User: What is the target, and where does the binder sit on it?

Expert: It is a class I SAM-dependent methyltransferase, or possibly one domain of it. The binder is a nanobody, modelled against a site formed by helices near the target's N-terminus, helices further along the chain, and neighbouring strands and loops. Every structure here is computed, and each change in binding is a prediction of how well a variant fits the target, with nothing measured.

User: These are the sequences, each numbered sequentially, with no antibody numbering scheme.

Target: MAQDPEKFDSAMATWQEWQDAPWGRLRYTLAEANLVRHLDEGSGGGPLRILDLAGGDGGDALRLAARGHHVTVVDLAPAMLAAAEARAVERGLADRVSCLLSDVHALPAEIADGGFDVVLCHNLLQYVDDVPGTLATALAPLKEGGLFSVMAINRHSAPLNVAVRQLDPAAALVALDGDRLRNEMFDSELTLHTAEEIMPVLGELGCREVRHYGIRSFCDYLTDDARKYDPAYYADLERLELATTARAPYMHTARLFQLTARKGPAS

Starting nanobody: QVQLVESGGGLVQPGGRLRLSCAASGFDISFYGVQWYRQSPGTERELVAAIGISPDRTDYGDSVKGRFTISRDNAKTTVYLEMNSLKPEDTATYYCSAFRDADSYWGRGTQVTVSS

A model of the two together, with the target as the first chain:
């Protein structure tokens, strides 16, 4: 309680500004667009029950709630959930967003057995040691035939990002084989993954219809960040990103990867 | 190459003032949140001040509130820490760090010594 509250407030302020920047907006716009391709299956567009694991301050959740769905946001950080609740109230979505303070590895039974239509696991895997175990836990609350979405920082982007932004081939060569990254905003170490490593794990866990999307396949490699704030330039950039998110080879070196899958029947 | 370089540290008497600078080269710091940390030997680093992408979004550690001011001049790609009413307990190595997403840059630090 006598801890340094300004450390936490500072990280929240920086995170919120990142979300409003062009690259943050694109991360959320693309994730939503890729989910929407699959959300209309089954019920003719009726409300879905969505579980957002480690959903933070509700960046994905609020967008899906605005589409009429009911989203439960799970996070370990009380300040993140408080921000998600405040944003939901501000946007008139409080009746569609629920927040739960919980470790995603220790979900309450009513959530773990909840039969959700959709489960999101966005930007969680970078923080865990046991990826297959975490994915198995994330899939448990999902109903048979339900939609699963996982997003993580793409290890393949690291050497390209270093080469383009630091203009340093030696540093890029080091990054080529690196699987770690330091996130100073949240004072944490991140483990980098590839879609190619995660897709077989989803298959072994019984998922099917796995689709691979790139999140920011071009944005981070366009180094003139000031131009991205020009509305006409941003609109063209957004169209390019939407056109390439499912398009090989461009998606393979995107800053993040997103995989969607359907939960298969129990053996 | 890409780097952050701190400057403006030095030896100062209690009650004195210093202005630290964090200058970026090779990237545009104006699109990054920036934080100043300090660390004395044998201690964990302490967040001192933070400034958002928007210059009017600032935050401060309790021990420096009212005495330190963070600011940025994006035209010069530089962030400043104005330190007033310095105390011996402000003695530390001061680091600036720029953050965006999972991308971060750190300076090598500048020493501030407040000697009674």

Each step is compared with the working design, the best so far. Would R100S count as an affinity-maturing swap?

Expert: No, predicted affinity erodes sharply. R100, in the binder's CDR3, lies against target W23 and forms a salt bridge with target D225. With serine, the complex cannot be placed reliably. Arginine's long stem and charged tip probably both help, despite the positive target residues R165 and K228 nearby. R100 stays.

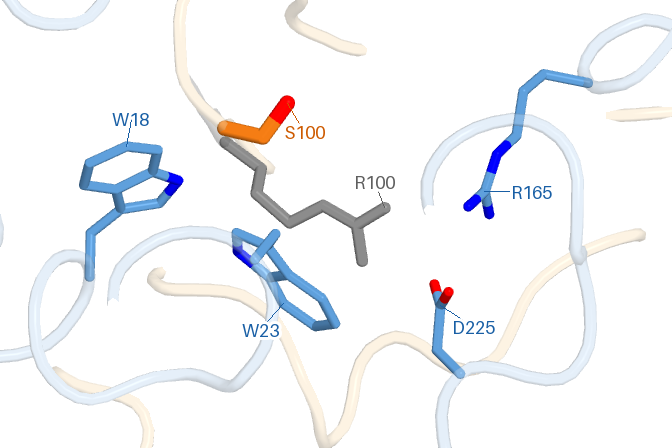
R100S beside target W18, W23, R165 and D225, with the old side chain gray, the new one orange and target residues blue. Dashes in these pictures mark polar contacts in a single prediction; the description keeps to bonds found in a majority of the models.

User: Does G26S retain, exceed or fall short of the working design's binding?

Expert: It retains about the same predicted binding. G26, in CDR1, only grazes target R165, whereas serine hydrogen-bonds to that residue's backbone. Elsewhere, binder V2 leaves target Q166 and binder R45 loses its salt bridge with target E184, which may offset the gain. The swap is not kept.

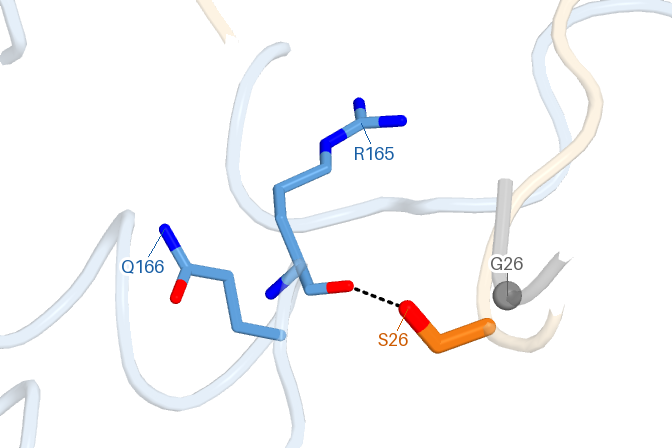
G26S with target R165 and Q166.

User: Is D101V tolerated without loss of affinity?

Expert: Yes, with predicted affinity essentially unchanged. D101, in CDR3, rests on target W18 and pairs with R216, but also sits near the like-charged D220. Valine gives up those charge interactions and packs against target W15, W18 and M185. Nonpolar contact seems able to stand in for the salt bridge, but without a gain the working design keeps aspartate.

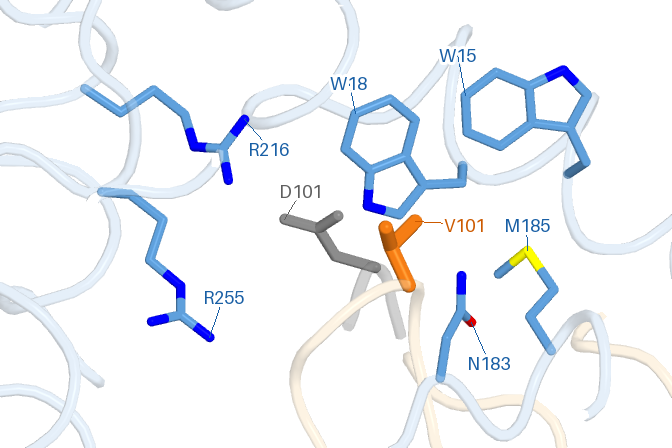
D101V among target W15, W18, M185 and R216.

User: Does D103P improve complementarity with the target?

Expert: No, modelled binding worsens. D103, also in CDR3, hydrogen-bonds to target N161 and forms a salt bridge with R255 on a target strand. The proline variant has no dependable docked arrangement. Proline can supply neither interaction and may also distort the loop, so D103 remains.

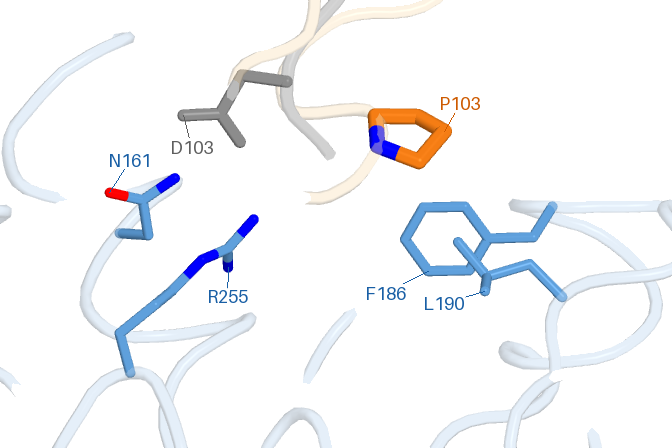
D103P near target N161, L190 and R255.

User: Would F31A mature affinity?

Expert: No, it is predicted to erode it severely. F31, in CDR1, nestles against the target's helical residues W23, D225, A226 and Y229. With alanine, the binder's position becomes uncertain, presumably because a methyl group cannot cover the surface that the ring does. Phenylalanine stays.

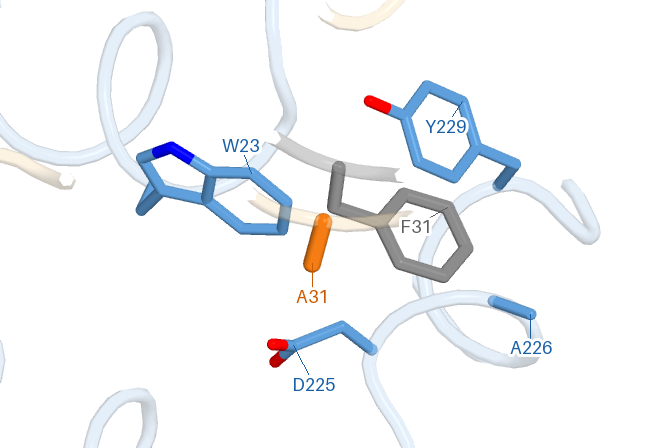
F31A facing target W23, D225, A226 and Y229.

User: How does F31L/S54M/F99Y/D101E compare with the working design?

Expert: Its predicted binding falls far short. The swaps span all three CDRs. Beforehand, F31 occupies the patch around target W23, S54 makes a backbone hydrogen bond to target E17, F99 lies on target M185, and D101 pairs with target R216. Afterwards, no trustworthy complex emerges. This step cannot assign blame to any single swap, and none is carried forward.

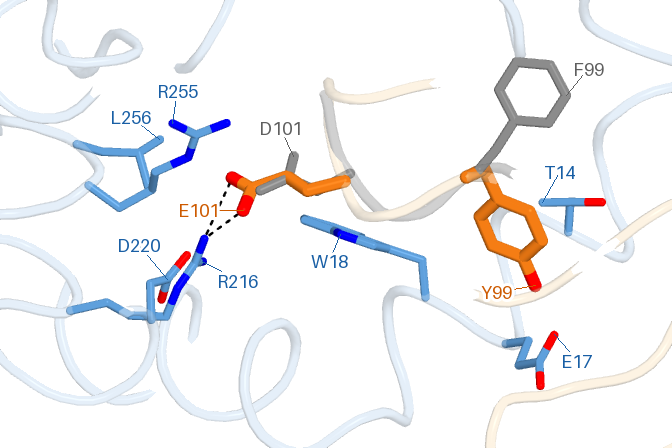
The D101E and F99Y swaps with target T14, E17, W18, R216 and D220.

User: Is D103K tolerated?

Expert: No, the predicted loss of affinity is large. Lysine replaces the aspartate that engages target N161 and R255, and the binder no longer docks convincingly. A positive charge facing R255 would plausibly turn attraction into repulsion. Together with the proline result, this suggests that the acidic group matters, and it is retained.

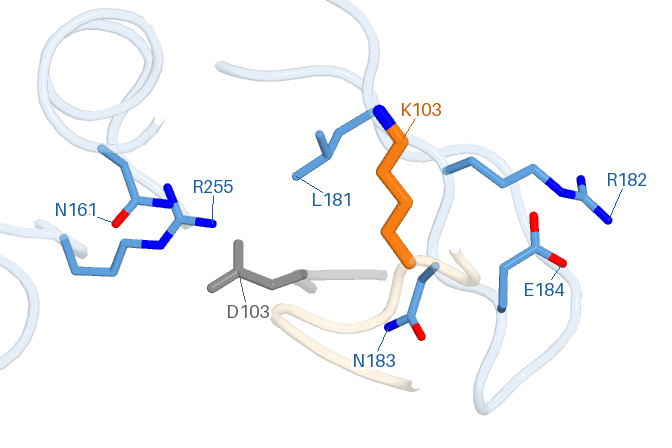
D103K, laid onto the earlier design's pose, near target N161, L181 and R255.

User: Does D101W make for a better fit at the interface?

Expert: Yes, predicted binding improves. Tryptophan surrenders the salt bridge with target R216 and escapes the charge of D220. Like valine, it contacts target W15, W18 and M185, but it also reaches N123, I153 and L256. Valine only broke even, so the likely advantage is filling more of this largely nonpolar pocket. Binder L47 and D59 also gain contact with target F8. D101W joins the working design.

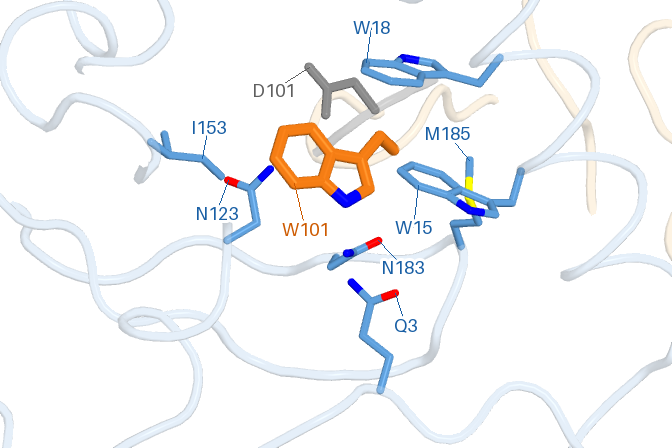
D101W among target W15, W18, N123, I153 and M185.

User: Would S104G be an affinity-maturing swap?

Expert: No, computed affinity stays about flat. S104, in CDR3, now just brushes target Q166 and E184, and glycine brushes only Q166. Binder R45 regains its salt bridge with target E184, while binder D59 loses a hydrogen bond to the backbone of target S10. The serine seems to contribute little, and the working design is unchanged.

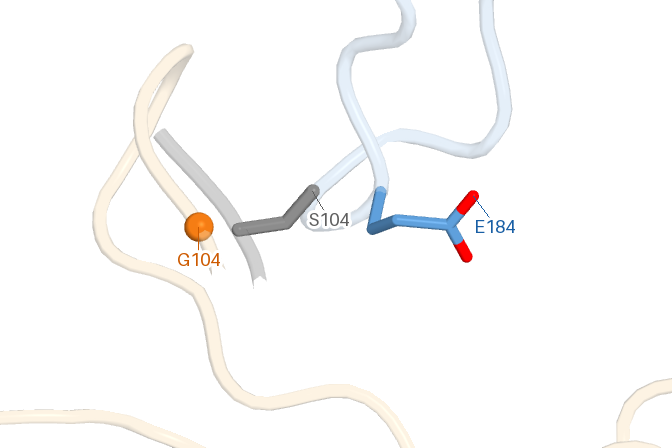
S104G beside target E184.

User: Does F31L on its own retain, exceed or fall short of the current binding?

Expert: It falls far short in the prediction. The ring's contacts with target W23, D225, A226 and Y229 give way to a complex that cannot be modelled with confidence. Leucine is sizeable and hydrophobic, so those properties appear insufficient, and the flat aromatic shape may be what counts. This swap could also account for the earlier combined loss, though that does not clear its companions. F31 stays.

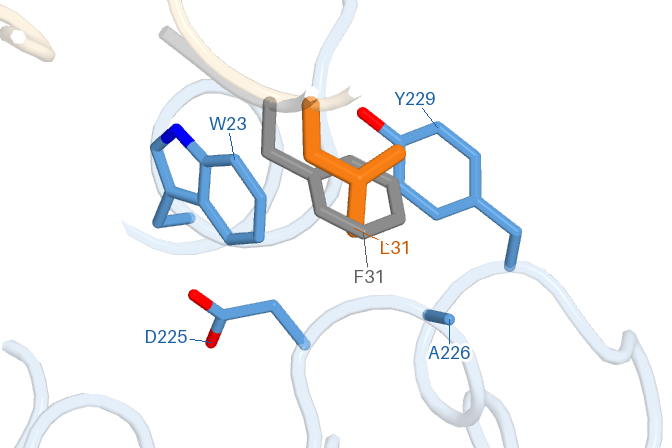
F31L against target W23, D225, A226 and Y229.

User: Can the binder take S97R without losing affinity?

Expert: No, predicted affinity drops. S97, at the base of CDR3, hardly reaches target E184, while arginine packs against it and forms a salt bridge. However, binder S54 loses a hydrogen bond to target E17, and binder W101 trades contact with target N123 for R255. The bulkier residue may nudge the loops out of place, but the contacts do not clearly explain the drop. Serine is kept.

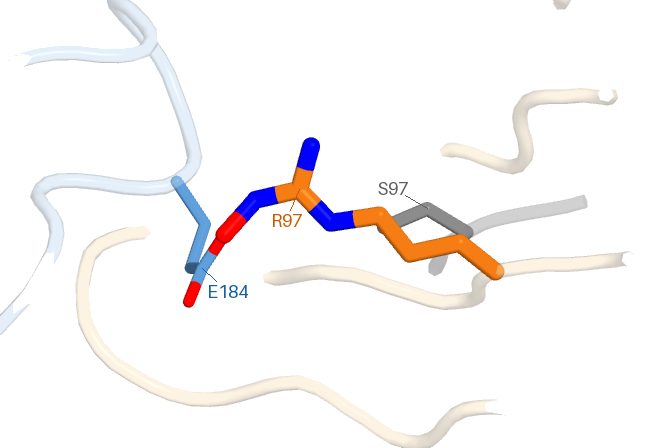
S97R next to target E184.

User: Does R57N improve complementarity?

Expert: Yes, modelled binding improves. R57, in CDR2, lies on target A13 and forms a salt bridge with E17. Asparagine instead hydrogen-bonds to T14 on the same target helix. A shorter polar side chain may sit more comfortably there, although that is uncertain, since binder S54 also loses a hydrogen bond to target E17 and binder R100 leaves target W18. R57N is carried forward.

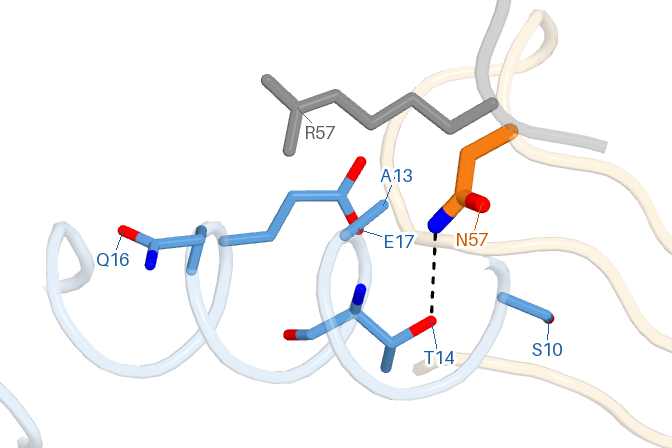
R57N alongside target S10, A13, T14 and E17.

User: Would A50R/S54R/D59Y/A102L mature affinity?

Expert: Yes, it is predicted to. In CDR2, A50 scarcely meets target S10, whereas R50 hydrogen-bonds to the backbone of target K7. R54 keeps serine's backbone hydrogen bond to target E17 and adds packing and a salt bridge with it. D59 rests on target S10, while Y59 spreads over target D4, E6 and K7 and hydrogen-bonds to D4.

In CDR3, A102 contacts target L181. Leucine extends this to target I153 and R255, with a backbone hydrogen bond to R255. Binder Q35 and W106 lose hydrogen bonds to target E184, and binder W101 leaves target M185. The larger side chains seem to cover more of the site, but no single swap can take the credit. All four enter the working design.

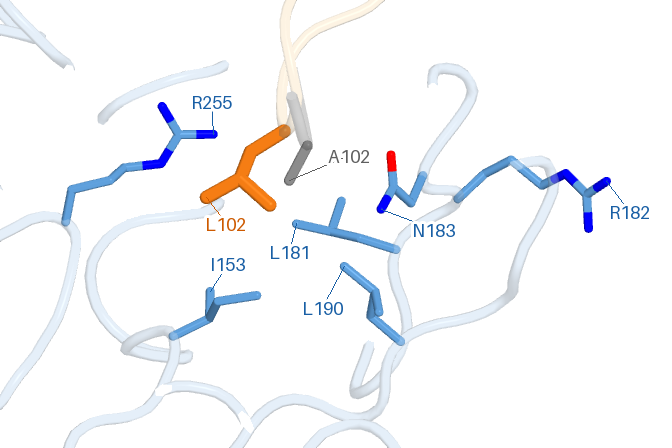
A102L among target I153, L181, L190 and R255.

User: Does F31N retain, exceed or fall short of that design's binding?

Expert: It falls short in predicted binding. Asparagine still contacts target W23 and Y229, and adds a hydrogen bond to Y229, but it loses D225 and A226. Binder N57 also loses a hydrogen bond to target E17. The drop is milder than with alanine or leucine, perhaps because of the new bond or the changes made elsewhere since then. As with those swaps, the ring's broad contact seems hard to replace, and F31 stays.

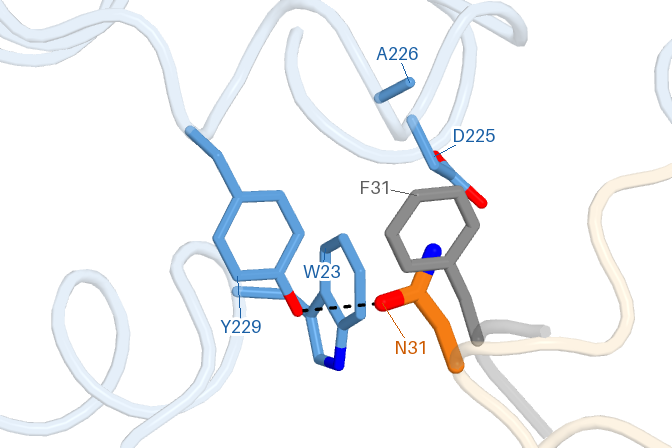
F31N with target W23, D225, A226 and Y229.

User: Which design comes out best overall?

Expert: The one carrying A50R/S54R/R57N/D59Y/D101W/A102L. Its interface is modelled with confidence, and its predicted binding is far better than that of the starting nanobody.

Final sequence: QVQLVESGGGLVQPGGRLRLSCAASGFDISFYGVQWYRQSPGTERELVARIGIRPDNTYYGDSVKGRFTISRDNAKTTVYLEMNSLKPEDTATYYCSAFRWLDSYWGRGTQVTVSS

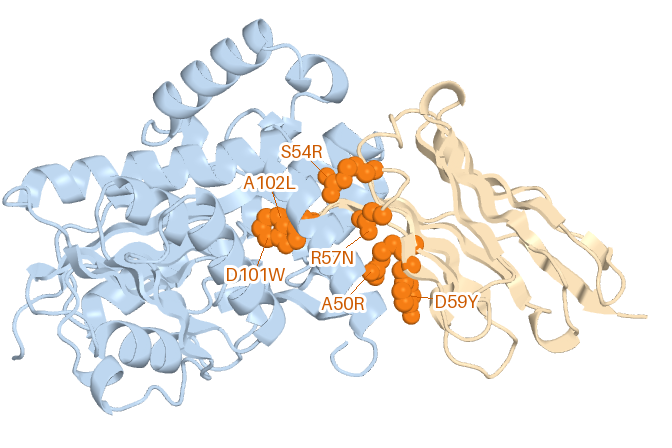
The whole final complex, with the target pale blue, the binder pale orange and side chains that differ from the start as orange spheres.

User: What does this target want from a binder?

Expert: The predictions favor keeping three anchors: an aromatic F31 against target W23 and Y229, a long, positive R100 reaching target D225, and an acidic D103 facing target N161 and R255. They also favor a large aromatic at binder position 101, in the pocket lined by target W15, W18, I153 and L256.

Along the target's N-terminal helix, they favor a short, polar N57, which in the final model hydrogen-bonds to target S10, T14 and E17. Binder R50, R54 and Y59 extend the contact in that region, and a nonpolar L102 covers target I153 and L181, though these four are supported only as a group.

The swaps to avoid, by these predictions, are those that remove the ring at binder position 31, cut 100 down to serine, put proline or a positive charge at 103, or place arginine at 97. The swaps tried at 26 and 104 make little difference. A new salt bridge or hydrogen bond is no guarantee of better predicted binding here, and a salt bridge can be worth trading for a side chain that fits its surroundings better.